# Mutational analysis of a minibinder against MraZ

The surface covered by the binder was a largely helical face of the transcriptional regulator MraZ from Pseudodesulfovibrio, where nonpolar and aromatic side chains lay among acidic ones. The binder was an 89-residue protein with four helices.

Target sequence: MKFRGHAHRSLDDKGRLILPPSFKDLILENVPEGYIVLTVFNNQVIGITPTQWDHIESEIEKIKAPDPDVEETKLMLYACYTEVAVNKQGRIALPAQLRKTGGLESDVEVMGAGNHFQIRPAGSFEELMSRRRNIAPQMAEYNVDLKL

Starting binder sequence: LPPPSPALLARLASYSEERRESLQALLQAAIEAPDEELEELDREQAAQAQQGGGGEQQQQLRQQQQRRRRRRRRRLKPVKEFLEAFQAT

Predicted complex (target, then binder):
């Protein structure tokens, strides 16, 4: 299951948004629990499946060292954890504290990132597009050729 | 989520009063946030009880409610413990 693509969305007065149709369809077809997990990672609001959350929790709990950066990361993952239902129209509710933590206002961008999606402030996609990089030389160093 | 290490406690103690208040509000909101799915399951349970619905459906709803409550308790216990340690600083 892979989340691909990007869409601009508006939050309603109650902090709800409509997922891109392809994201909704993927979730409704492949997530029998009927909910997704929203949380914060790297200051980014992310949406993941319950299965992906179980994997993340299993992995992050392996880190035992008293590293305050890791501890803050664990704290944010747990404190911002929210189970949100996905209805037939693809509507999800973003809790007020999650919106505040993620810097989300009435306009947001929903971006697929493979095994998860991101909900980002408006304008963040244009910022990414403004970065001009030719990655082909670096991919060749890793023996990767996209044939583009 | 383990209890905060001395290094993290020192970092938290160095936060401005505003940043500490924001973190405390976030942790409190996480603990106090209503579980809308449990509320929906509770409404479904009440509606079936009024209609005299079949025992198998009522038992399935009760099991869903119990599993979701247990999951929520497990998730929130370490957050509550962290908040207590944070407030003691």

Helix 1 of the binder lay against target P68, D69, E71 and E72. Helix 2 covered target L75, M76, A79, C80 and Q97, and helix 4 reached target L75, Y78, Y81 and E83. Each variant was built on, and compared with, the best design so far, called the reference. All structures and effects came from computational prediction, and none was measured in an assay.

## 1. L26Y

Binder L26, in helix 2, packed against target M76, C80 and Q97. The predicted effect of tyrosine here was negative, and the starting design remained the reference. The variant could not be placed reliably on the target, possibly because a rigid phenol ring was too bulky for the site.

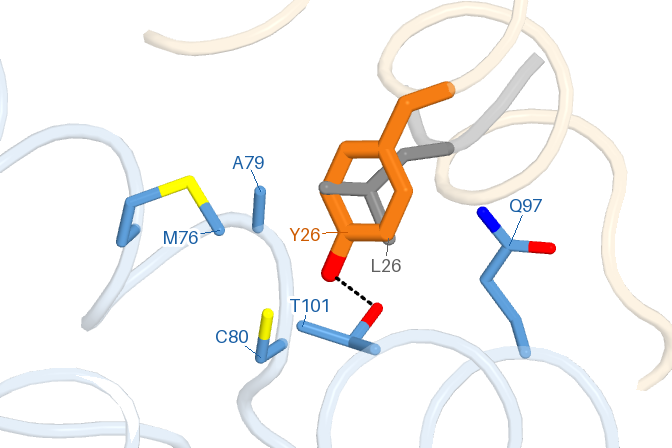
L26Y near target M76, C80 and Q97, with the old side chain gray, the new one orange and target residues blue. These views use one predicted model apiece and draw its polar contacts as dashes; the text counts only contacts that most of the models share.

## 2. R11D/A29T

Binder R11, in helix 1, lay against target P68 and E72 and formed salt bridges with D69 and E72, while binder A29 touched target Q97. Together the mutations had a negative predicted effect and were dropped. No dependable complex emerged. Aspartate would face like charges in the acidic patch, a plausible cause, although A29T may have contributed.

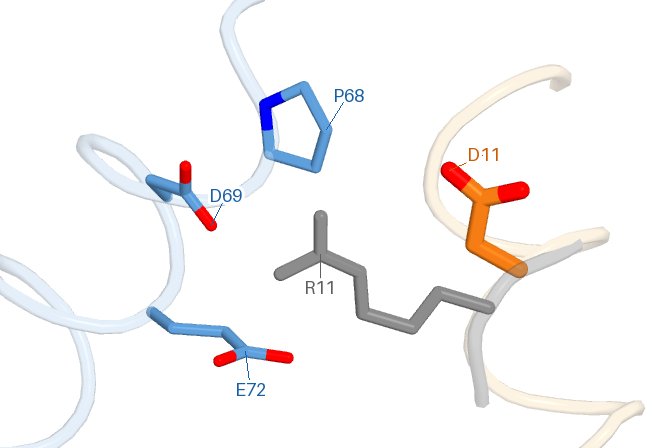
R11D beside target P68, D69 and E72, with the variant laid onto the reference pose.

## 3. L26I

Isoleucine replaced binder L26, the neighbor of target M76, C80 and Q97. The predicted effect was neutral, and the reference stood. I26 retained only the Q97 contact, and binder R11 stopped packing on target E72. An aliphatic side chain of the same size apparently sufficed, even with a different shape.

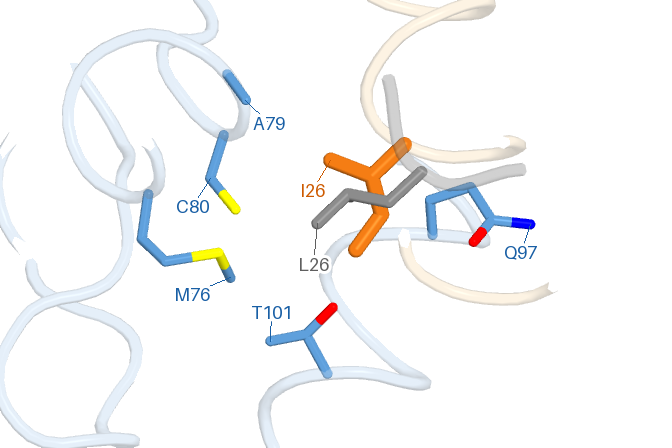
L26I beside target M76, C80 and Q97.

## 4. L27E

Binder L27, in helix 2, rested on target L75. Glutamate had a strongly negative predicted effect and was discarded. The binding mode became uncertain, probably because a carboxylate is costly to strip of water and gains nothing in return from a leucine.

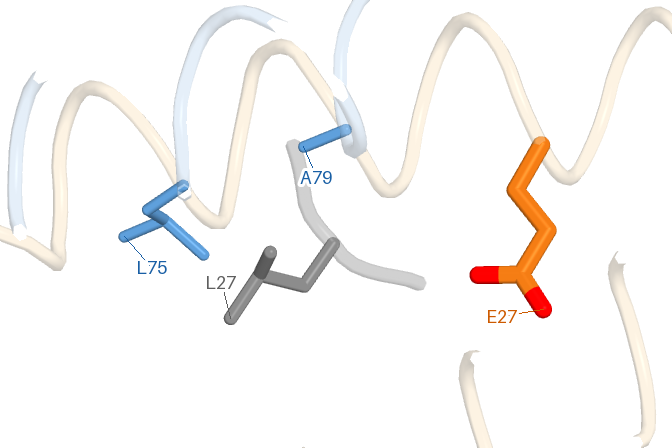
L27E near target L75 and A79, with the variant laid onto the reference pose.

## 5. L1P

The binder's N-terminal L1 made a backbone hydrogen bond to target E61 and packed on K74, L75 and Y78. With proline, the predicted effect was neutral, so leucine stayed. P1 made no persistent contact; binder V79 gained target A79, and binder R11 lost its packing on target E72. The terminal leucine thus seemed dispensable.

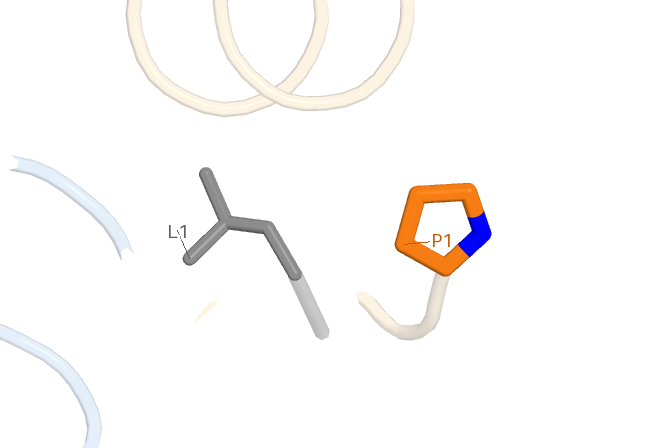
L1P, with the reference binder laid onto the new pose.

## 6. G52N

Binder G52, in helix 3, had no lasting contact with the target. Asparagine was neutral in its predicted effect and was not adopted. It too stayed clear of MraZ, which likely explained the indifference.

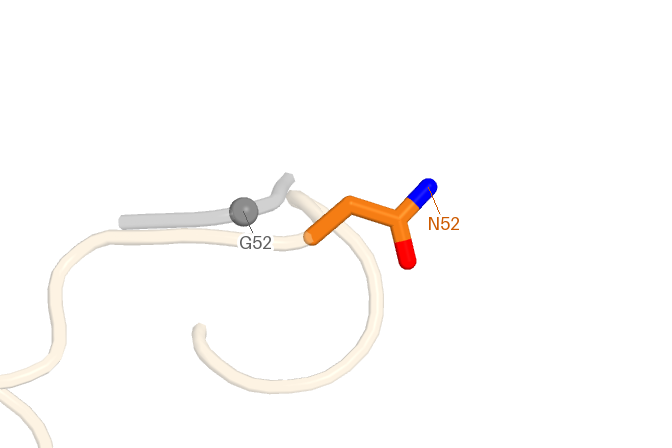
G52N, with the reference binder superposed on the variant's pose.

## 7. E36K/R75P

Binder E36, in helix 3, made no stable target contact, whereas binder R75, in helix 4, packed on target Y81. The pair's predicted effect was neutral, leaving the reference unchanged. Neither new residue engaged the target, and the binder shifted. Its R71 reached target Y35, while its L8, L26 and R68 lost contacts with target P68, M76 and E83, respectively. The contacts did not explain why these losses were tolerated.

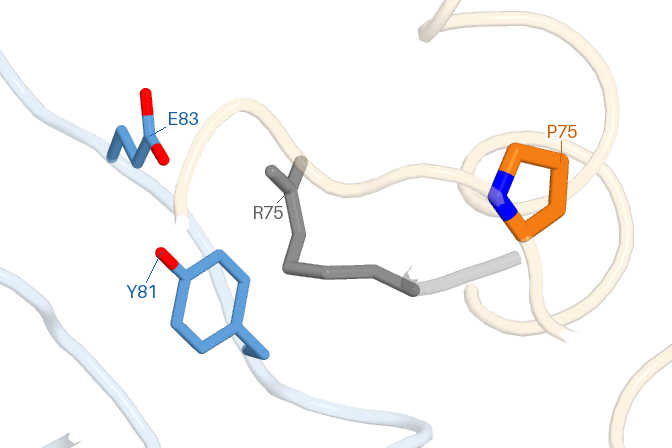
R75P near target Y81 and E83.

## 8. A30R

Binder A30, in helix 2, touched target A79. Arginine gave a neutral predicted effect and was not retained. R30 packed on target Y81 and hydrogen-bonded to its backbone, but binder L1 lost target K74, and binder L8 and R11 lost target P68. Gains and losses may have cancelled.

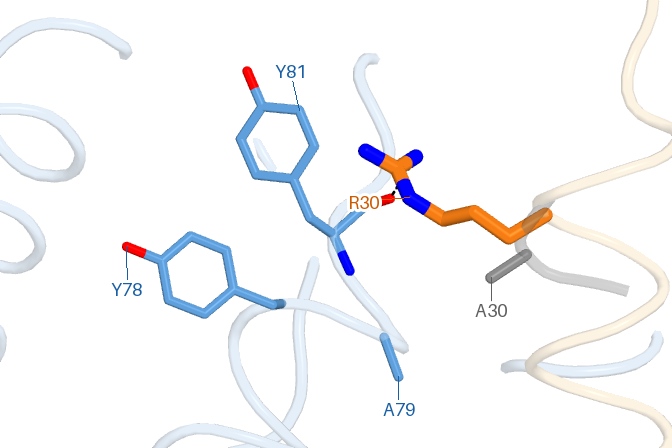
A30R beside target Y78, A79 and Y81.

## 9. Y15T

Binder Y15, in the loop after helix 1, hydrogen-bonded to target E72. For threonine the predicted effect was neutral, and the reference was kept. T15 made no steady contact, and the pose moved, loosening the hold of binder L1 and S5. Binder R19 formed salt bridges with target D69 and E72, and binder L23 packed on E72, perhaps compensating.

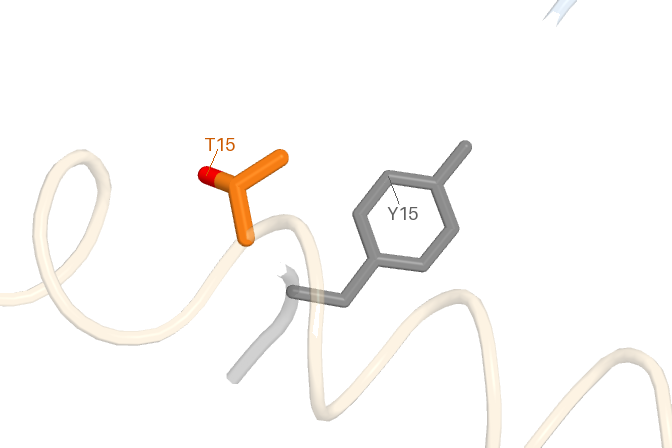
Y15T, with the reference binder laid onto the new pose.

## 10. L27N

Asparagine replaced binder L27, which packed on target L75. The predicted effect was strongly negative, and the mutation was rejected. No reliable pose was found. Since asparagine is uncharged, the shared problem with glutamate was probably the loss of nonpolar packing.

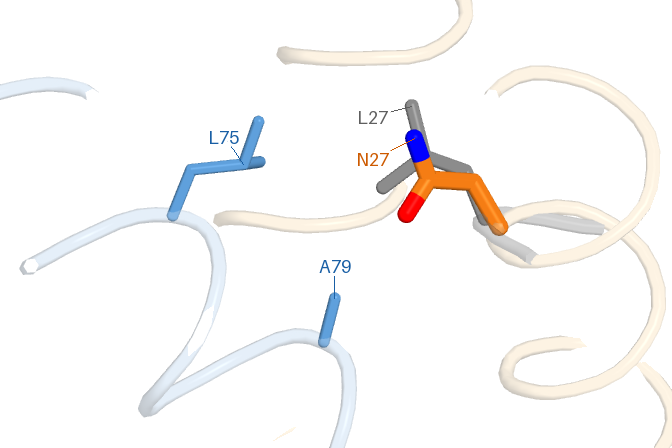
L27N near target L75 and A79, with the variant laid onto the reference pose.

## 11. L27D/E37Y

Binder L27 contacted target L75, and binder E37, in helix 3, only grazed target A85. This variant was set aside with a strongly negative predicted effect. Its placement on MraZ was unresolved. The earlier polar replacements of L27 made aspartate the likelier cause, but E37Y was not tested alone.

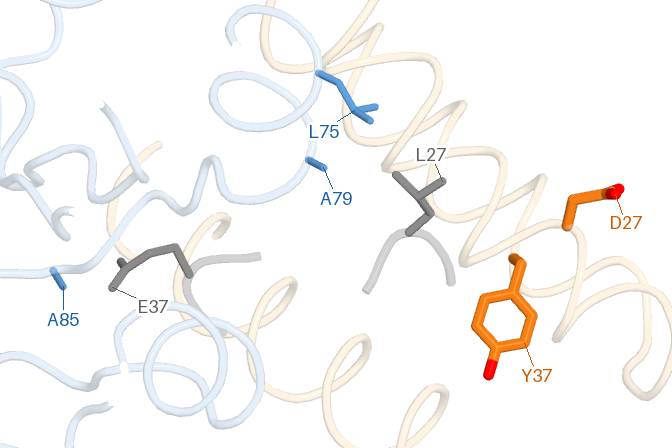
L27D/E37Y near target L75, A79 and A85, with the variant laid onto the reference pose.

## 12. R68K

Binder R68, in helix 4, formed a salt bridge with target E83. Lysine's predicted effect was neutral, so arginine remained. K68 preserved the bridge, although binder R11 lost its packing on target E72. Either positive side chain appeared adequate opposite E83.

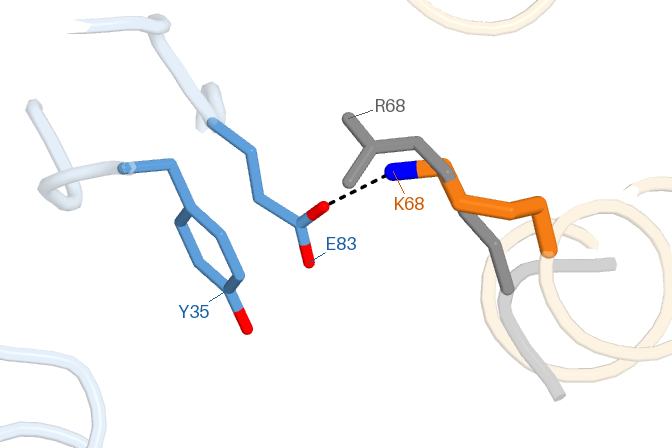
R68K beside target Y35 and E83.

## 13. L1S/L41H

Binder L1 contacted target E61, K74, L75 and Y78, while binder L41, in helix 3, had no consistent partner on the target. The predicted effect was positive, and this variant became the reference. Neither new residue made a steady contact. Binder L38 now packed on target E83, binder D35 came near that same like charge, and binder R11 lost its packing on target E72. These changes offered no clear explanation, and neither mutation could be credited alone.

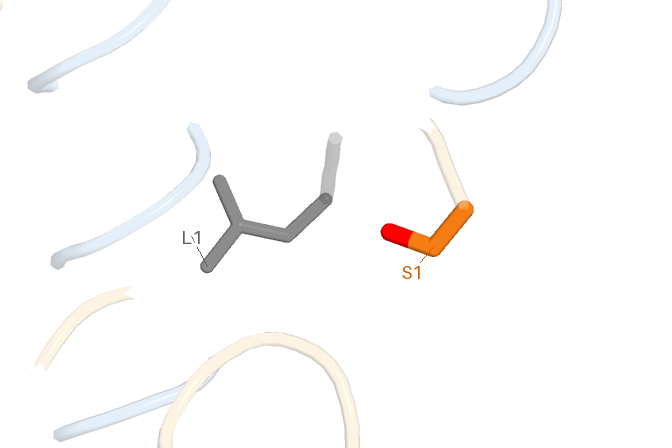
L1S, with the previous binder laid onto the new pose.

## 14. L26H

Histidine replaced binder L26, which still lay against target M76, C80 and Q97. A negative predicted effect followed, and leucine was kept. The complex could not be modelled with confidence. As with tyrosine, a flat ring bearing polar atoms seemed ill suited to a site that accepted leucine and isoleucine.

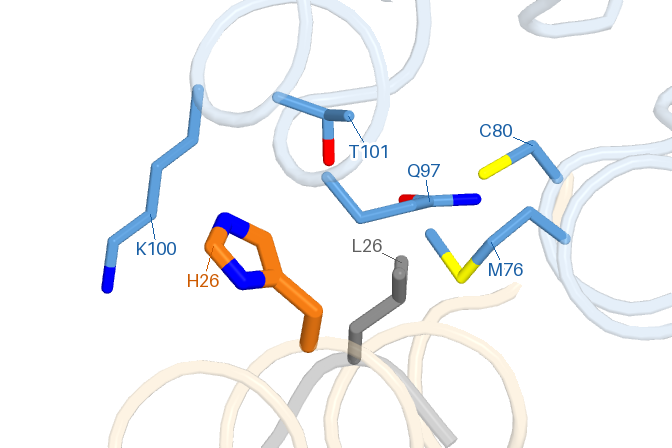
L26H beside target M76, C80, Q97, K100 and T101.

## 15. R11Y

Binder R11 packed on target P68 and formed salt bridges with D69 and E72. The predicted effect of tyrosine was negative, and the reference held. Y11 kept P68 and hydrogen-bonded to D69, but the salt bridges were gone. New contacts from binder R71 to target Y35 and binder R74 to target E57 evidently fell short of compensating. Consistent with variant 2, this patch appeared to favor a positive charge.

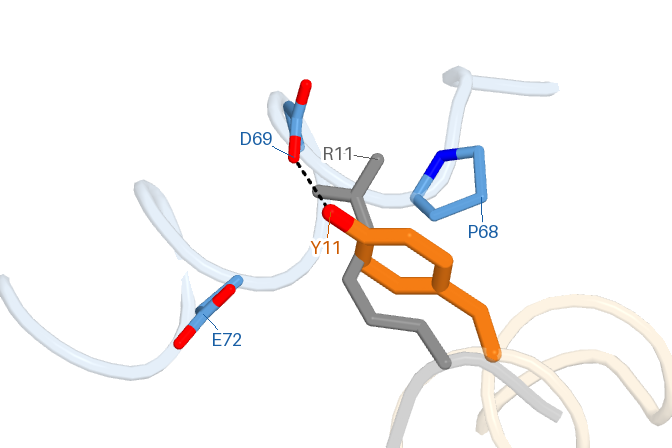
R11Y beside target P68, D69 and E72.

## 16. P78A

Binder P78, in helix 4, packed on target Y78 in the current reference. Alanine had a strongly positive predicted effect and was carried forward. A78 kept that contact. Binder S1 gained a hydrogen bond to target E61, binder H41 one to the backbone of target E33, and binder L26 reached target A79, while binder A29 lost target Q97. Proline lacks the amide hydrogen needed for helical hydrogen bonding, so alanine may have regularized helix 4 and improved the overall fit.

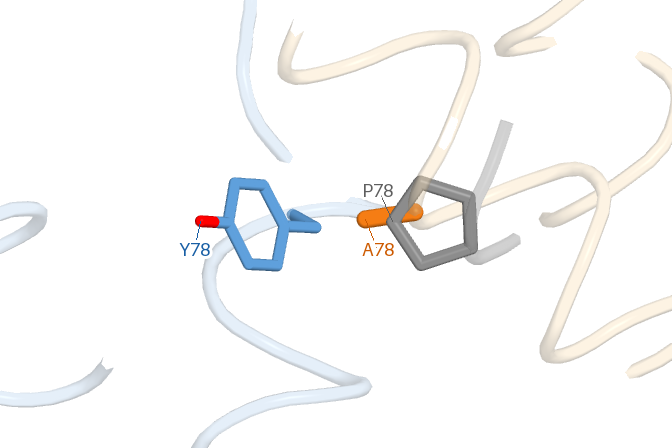
P78A beside target Y78.

## 17. H41D

Binder H41 now hydrogen-bonded to the backbone of target E33 and packed on G34 and A85. With aspartate the predicted effect was negative, so histidine stayed. D41 held no target contact. Binder S1, R19 and L26 lost contacts with target E61, E72 and M76, respectively, although binder R11, L23 and A25 gained others. A short acidic side chain probably could not replace the ring's packing and may have been repelled by target E33.

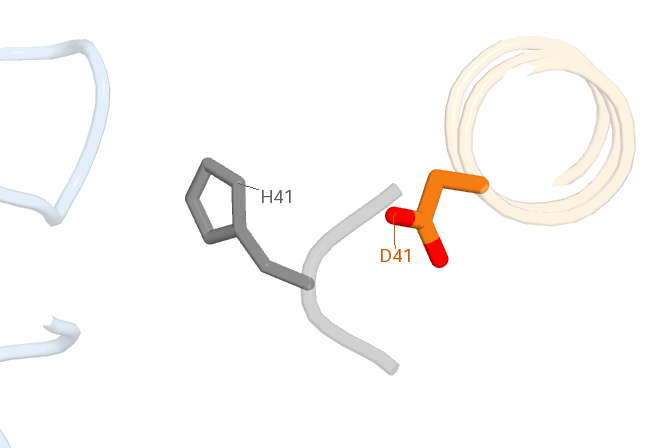
H41D, with the reference binder laid onto the new pose.

## 18. R75K

Binder R75 packed against target Y78 and Y81. Lysine produced a positive predicted effect and entered the reference. K75 kept both contacts and added a hydrogen bond to the backbone of Y81. Binder A29 regained target Q97, and binder H41 hydrogen-bonded to the backbone of target G34. The slimmer lysine may have reached the backbone more easily while still lying against the rings.

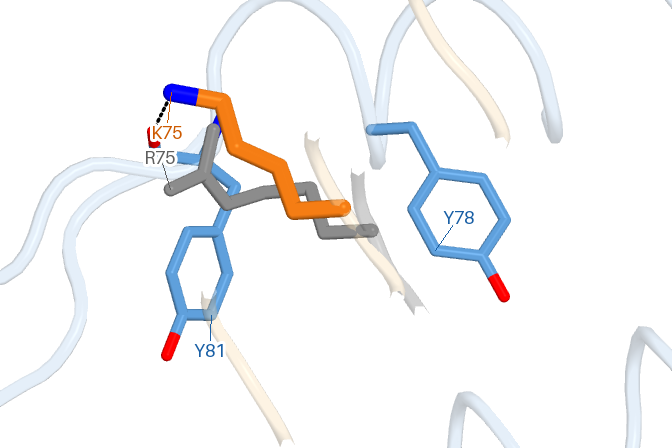
R75K beside target Y78 and Y81.

## The resulting design

The best design was variant 18, carrying L1S/L41H/R75K/P78A. Its interface was modelled with confidence, and its predicted binding was far better than that of the starting design.

Final binder sequence: SPPPSPALLARLASYSEERRESLQALLQAAIEAPDEELEEHDREQAAQAQQGGGGEQQQQLRQQQQRRRRRRRRKLKAVKEFLEAFQAT

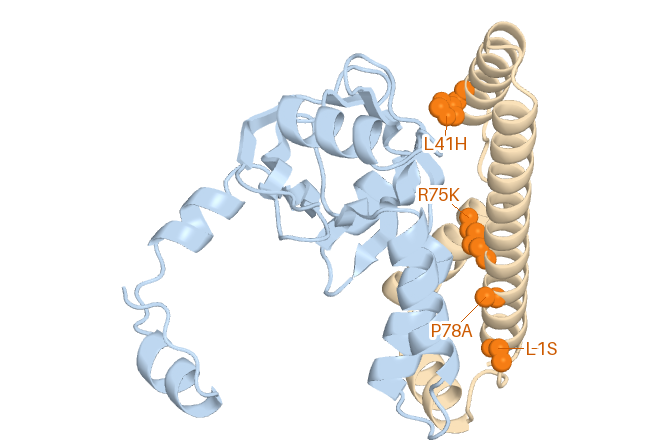
The final complex, with the target pale blue, the binder pale orange and side chains differing from the start as orange spheres.

## What the target favored

The predictions favored aliphatic residues in helix 2: leucine or isoleucine at binder position 26, facing target M76, C80 and Q97, and leucine at 27. Every polar replacement at 27 was strongly unfavorable. L27 began on target L75 but was not among the final contacts, so it may also have supported the binder's own fold.

Around this nonpolar center, the predictions favored positive charge opposite the target's acids: arginine at binder position 11 for D69 and E72, and arginine or lysine at 68 for E83. Near target Y78 and Y81, they preferred lysine to arginine at binder position 75 and, most markedly, alanine to proline at 78. Histidine at binder position 41 suited target E33, G34 and A85, while positions 1, 15, 30 and 52 tolerated the changes tried.

On these predictions, a binder should avoid polar residues at 27, aromatic rings at 26, loss of the positive charge at 11, aspartate at 41 and proline at 78.